Side-chain edits to a minibinder against an ABC transporter

This site on an ABC transporter posed a problem of mixed chemistry. Leucine, phenylalanine and methionine side chains lay among arginines and acidic residues, so a binder had to cover nonpolar surface while leaving nearby charges either paired or in water.

Target sequence: MSVASGECVAILGHSGSGKSTLLNLIAGLDRPSSGSVTVDGTRVDRLGEAGSAKYRRASIGMIFQFFHLLDDLTVLDNVMVPARLAGMGKGEAKRRAVELLGSLGIDRHAGAYPQRLSGGQRQRVAVARALMNKPALLLADEPTGALDSNSAEGVRRLLLDLNSEGQTILLVTHDAQLAASTAHRTIELVDGAVERDVVNDCGGAGPAARTPLTRPTGAVG

The starting design was a helical minibinder of 63 residues: QDSLDNKRALVKAIRFAKQPEEETKSYIKFLLSKEELRELKKYVEEYVGEQEIVDAIEEMIND

All structures and binding outcomes here were predicted by computation, and none was measured in an experiment. Each mutant was made by editing the binder in the best design so far and was compared with that design.

1. Lys12Glu, in helix 1, left predicted binding about the same. Lysine had only grazed target Asp72, and glutamate did likewise, probably too loosely for the charge reversal to matter. The edit was not kept.

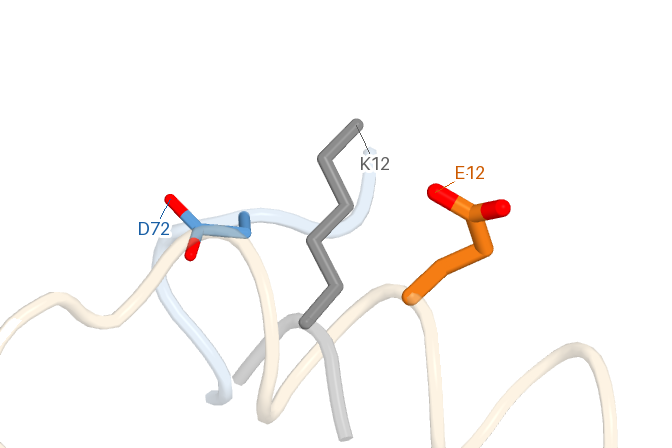
Lys12Glu near target Asp72, with the old side chain gray, the new one orange and the target residue blue. These views use one predicted model apiece and draw its polar contacts as dashes; some don't hold up in repeat predictions, and the text doesn't count them.

2. Gln19Asn and Glu23Val together were predicted to be harmless, but offered no gain and were set aside. Loop position 19 had no steady target contact with either amide. In helix 2, valine kept the glutamate's contact with target His68 but lost Phe66, suggesting that the latter contact was dispensable.

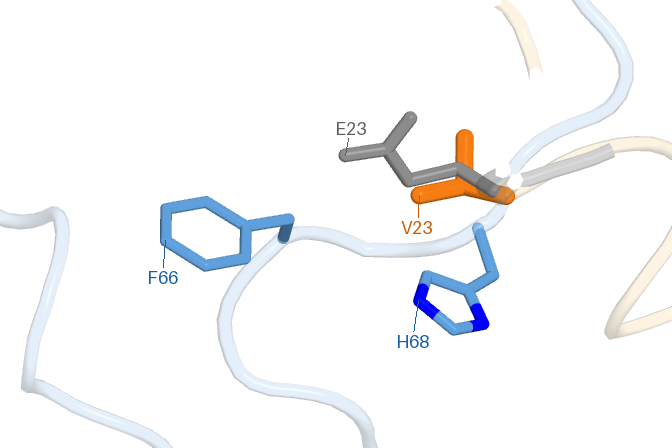
Glu23Val beside target Phe66 and His68.

3. Leu32Tyr, in the loop after helix 2, weakened predicted binding and was dropped. Leucine had rested against target Leu85. The mutant could not be placed reliably on the target, so a poor fit of the larger, more polar ring was only a possible explanation.

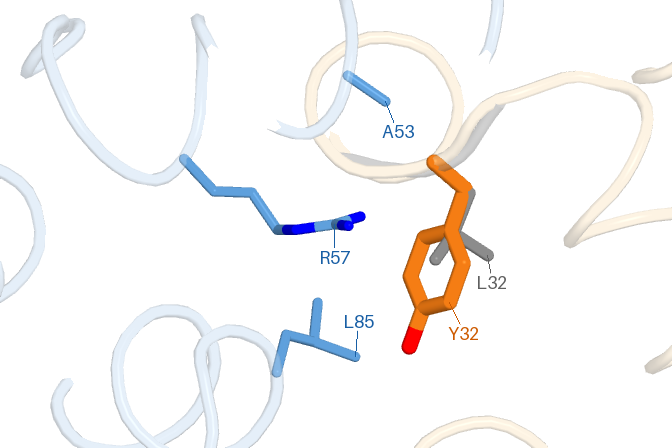
Leu32Tyr with target Ala53, Arg57 and Leu85.

4. Tyr27Ser, in helix 2, was predicted to be very harmful. Tyrosine had packed against target Phe64, Leu70 and Arg129 and hydrogen-bonded to that arginine. No dependable bound structure emerged for the mutant, but serine was presumably too short to do either job. Tyrosine stayed.

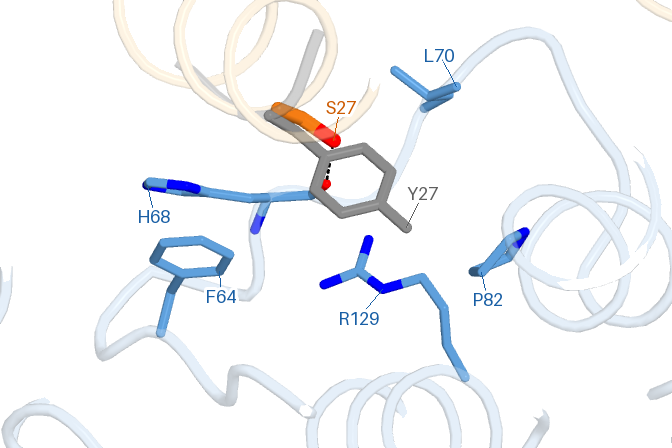
Tyr27Ser among target Phe64, His68, Leu70, Pro82 and Arg129.

5. With Lys29Arg, also in helix 2, predicted binding was essentially unchanged. Both side chains merely brushed target Leu29 and Arg56, as suited a conservative exchange at the edge of the interface. The starting design remained the best design so far.

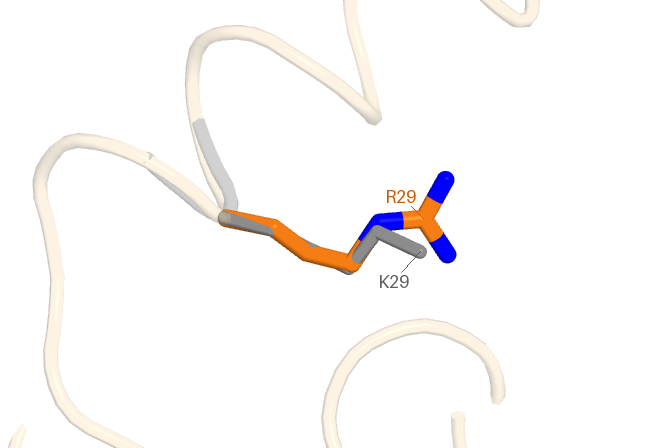
Lys29Arg, with no target residue close enough to be drawn.

6. Pro20Asn, in the loop before helix 2, made predicted binding stronger. Proline had made no steady contact, whereas asparagine hydrogen-bonded to the backbone of target Leu69 and to Asp71, against which it also packed. Its amide could donate hydrogen bonds as proline could not, a likely source of the gain. Binder Thr24 also settled against target Leu70. The edit was carried forward.

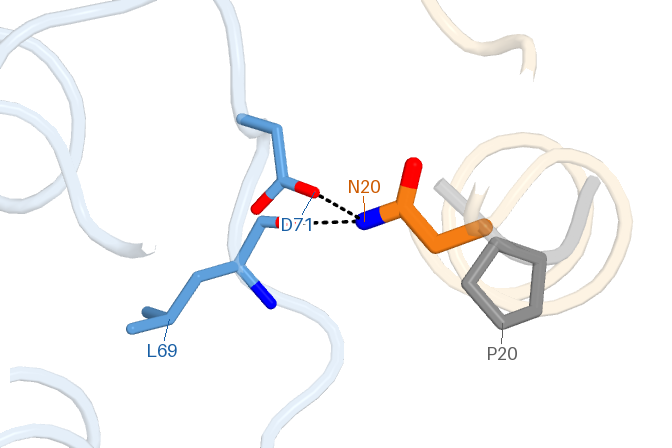
Pro20Asn beside target Leu69 and Asp71.

7. Lys12Arg was predicted to be neutral and was not kept. Lysine by now lay against target Asp72, and arginine added a salt bridge to that contact. The pairing may have done little more than repay the cost of taking both charges out of water.

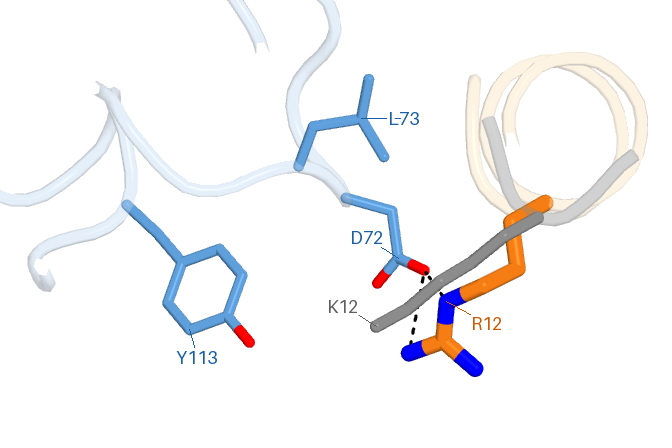
Lys12Arg with target Asp72, Leu73 and Tyr113.

8. Asp2Leu and Glu23Gln together gave much stronger predicted binding, and both were carried forward. Near the binder's amino terminus, position 2 traded a glancing contact with target Gly89 for one with Leu85, while position 23 stayed against target His68. Binder Asp5 gained a salt bridge to target Arg84, but binder Asn20 lost its bond to target Leu69, and binder Leu31 left target Pro82. These mixed changes did not explain so large a gain, and neither edit could be credited alone.

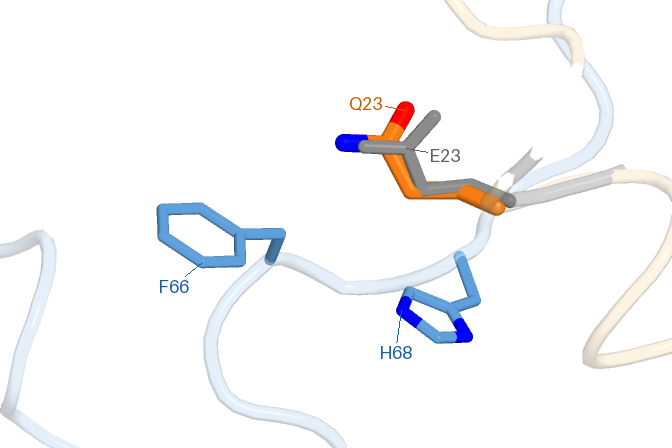
Glu23Gln beside target Phe66 and His68.

9. Lys12Ile combined with Gln23Ile was predicted to be very harmful, and the pair was discarded. Binder Ile12 kept contact with target Asp72 and added Leu73, while binder Ile23 still met target His68. Elsewhere, binder Phe30 shifted from target Ile60 toward Leu29, and binder Asp5 paired with target Lys90. Nonpolar groups may have suited the polar neighbors poorly, but the contacts gave no clear cause or culprit.

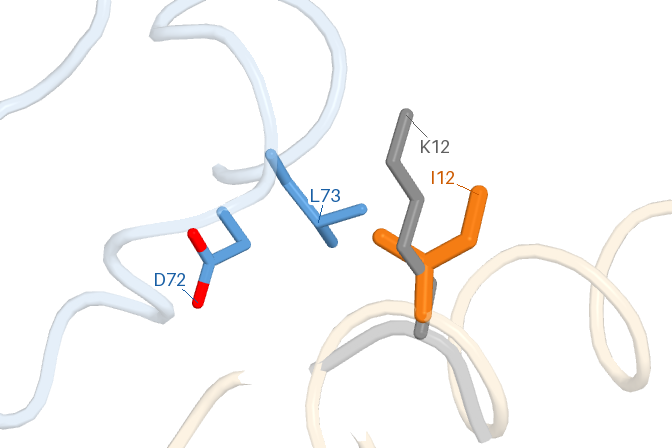
Lys12Ile next to target Asp72 and Leu73.

10. After Phe30Gln, in helix 2, predicted binding was much weaker. The backbone hydrogen bond to target Arg56 survived, but packing against Arg56, Ile60 and Met62 gave way to a contact with target Leu29. A flexible polar amide was apparently a poor substitute for a ring on this largely nonpolar patch. Phenylalanine was retained.

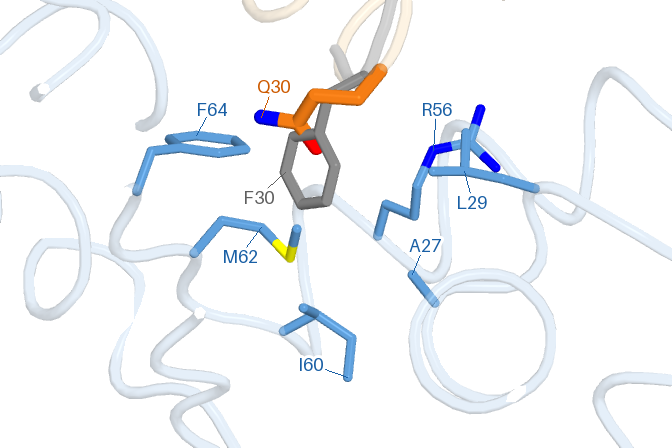
Phe30Gln among target Ala27, Leu29, Arg56, Ile60, Met62 and Phe64.

11. Ser33Val, in the loop before helix 3, sharply weakened predicted binding and was rejected. Serine had fitted against target Glu49 and Ala50, whereas valine met Glu49 and Ala53. Binder Asn6 also lost its packing with target Arg84. The branched side chain may have crowded a close approach and nudged the binder out of position.

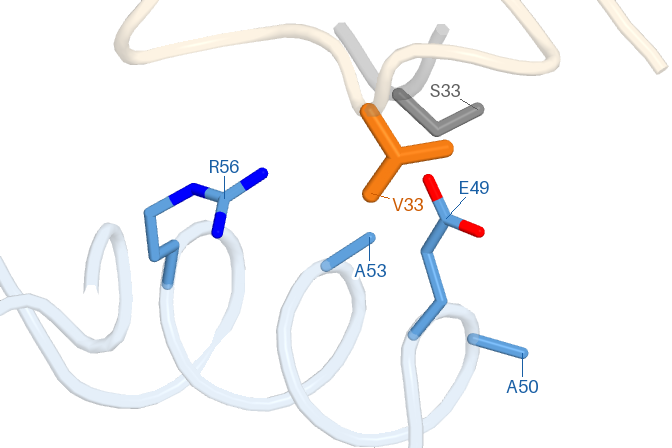
Ser33Val with target Glu49, Ala50, Ala53 and Arg56.

12. Phe16Gly, in helix 1, was predicted to be helpful. The ring had leaned on target Asp72, while glycine scarcely reached Asp71 and Asp72. However, binder Asn20 regained its hydrogen bond to the target Leu69 backbone, and binder Leu31 returned to target Pro82. Removing bulk beside the acidic loop perhaps let the binder seat better, outweighing glycine's usual cost in a helix. This mutant became the best design so far.

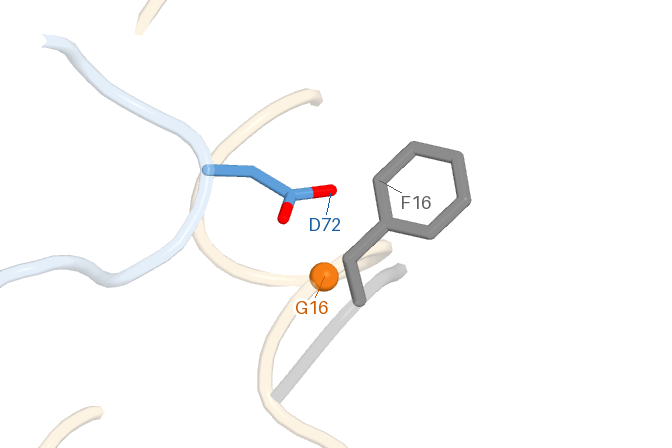
Phe16Gly beside target Asp72.

13. The mutant carrying Phe30Tyr and Leu31Tyr, at the end of helix 2, had far weaker predicted binding and was dropped. Binder Tyr30 lost target Ile60 while reaching Ala27, Leu29 and Phe64. Binder Tyr31 left target Pro82 and Leu85 for Arg56 and Arg57. Both backbone hydrogen bonds held, but binder Tyr27 lost its hydrogen bond to target Arg129 despite gaining other packing. The larger side chains probably disturbed the central fit, though their effects could not be separated.

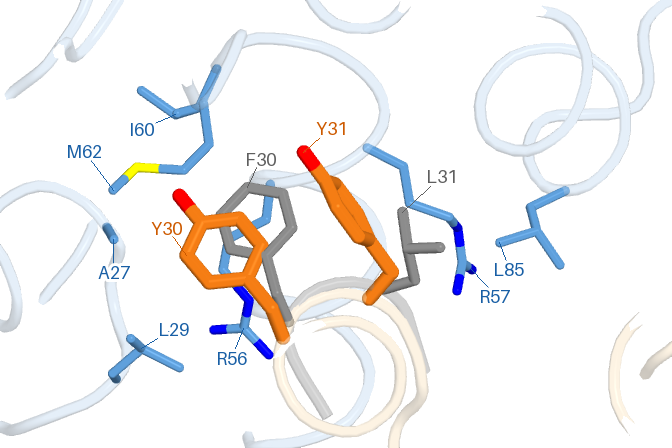
Phe30Tyr and Leu31Tyr with target Ala27, Leu29, Arg56, Arg57, Ile60, Met62 and Leu85.

14. Lys34Arg, in helix 3, made no appreciable difference to predicted binding. Arginine stayed against target Glu49, with a salt bridge replacing the backbone hydrogen bond, while binder Ser33 lost contact with target Ala50. Gains and losses may have cancelled, and lysine stayed.

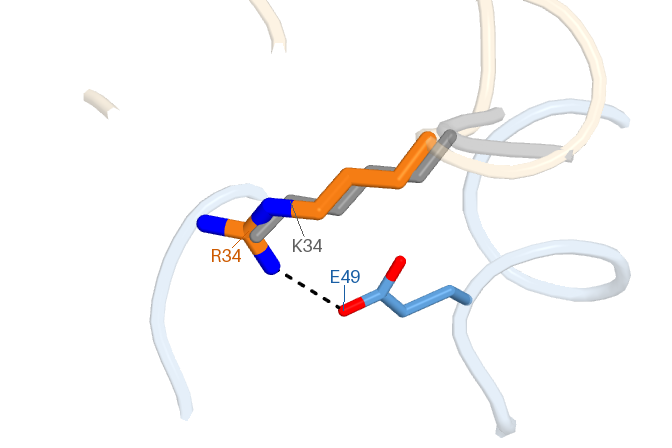
Lys34Arg next to target Glu49.

15. Glu36Tyr, further along helix 3, was predicted to be harmless but was not adopted. A salt bridge with target Arg57 became a faint touch, suggesting that this charge pair had contributed little.

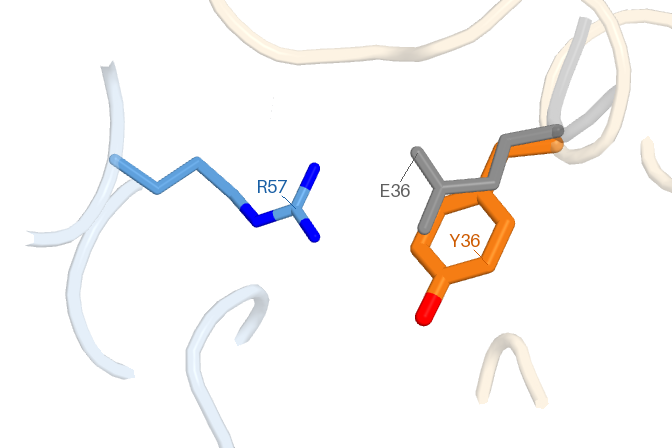
Glu36Tyr beside target Arg57.

16. Ala13Gly together with Tyr27Glu made predicted binding much weaker, and neither was kept. In helix 1, glycine gave up most of alanine's contact with target Leu70. Glutamate formed a salt bridge with target Arg129 but left Phe64 and Leu70, and the links from binder Asp5 to target Arg84 and binder Asn20 to target Leu69 broke. Loss of the ring was a plausible cause, given Tyr27Ser, although the glycine could have contributed.

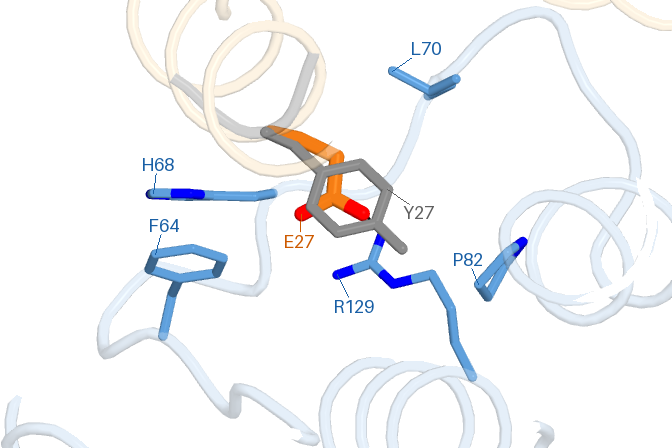
Tyr27Glu among target Phe64, His68, Leu70, Pro82 and Arg129.

17. With Ala9Lys, in helix 1, predicted binding stayed level. Alanine had skimmed target Leu73. The longer lysine reached target Asp77 but formed no salt bridge, which may explain the lack of benefit. The edit was left out.

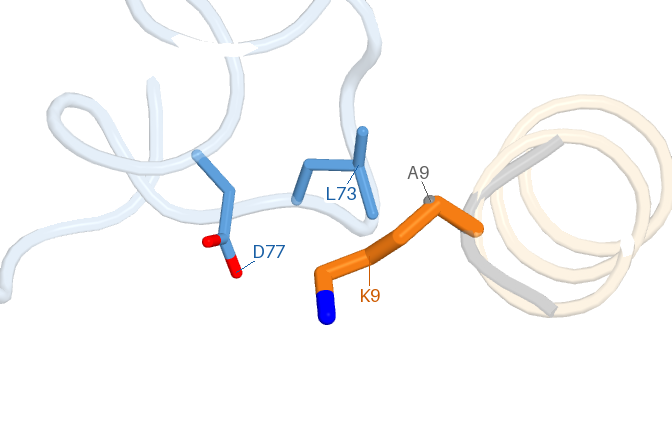
Ala9Lys with target Leu73 and Asp77.

The best design overall was mutant 12, which carried Asp2Leu, Phe16Gly, Pro20Asn and Glu23Gln. Its interface was modelled with confidence, and its predicted binding was much stronger than that of the starting design.

Final sequence: QLSLDNKRALVKAIRGAKQNEEQTKSYIKFLLSKEELRELKKYVEEYVGEQEIVDAIEEMIND

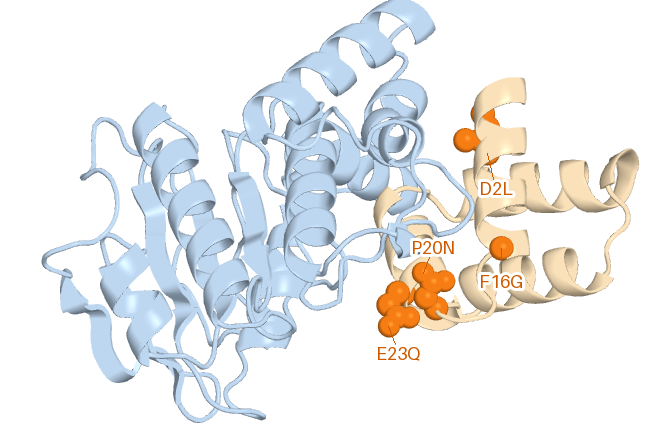
The final complex, with the target pale blue, the binder pale orange and the side chains that differ from the start shown as orange spheres.

Against this target, the predictions favored a closely fitted, mostly nonpolar center on binder helix 2. Binder Tyr27 supplied a ring for target Phe64 and Leu70 and a hydrogen bond for Arg129. Binder Phe30 covered target Ile60 and Met62, and binder Leu31 and Leu32 gave aliphatic packing around target Leu85. Backbone hydrogen bonds to target Arg56, Arg57 and Glu49 accompanied this packing.

Around that center, the predictions favored a small serine at binder position 33, glycine over phenylalanine at 16, a hydrogen-bonding asparagine at 20 facing target Leu69 and Asp71, and binder Leu2 with Gln23 as a pair. Binder positions 9, 12, 29, 34 and 36 tolerated the single edits tried, and new salt bridges there brought no clear gain. The predictions argued against removing the ring at 27 or 30, adding bulk at 32 or 33, and placing paired tyrosines at 30 and 31 or paired isoleucines at 12 and 23.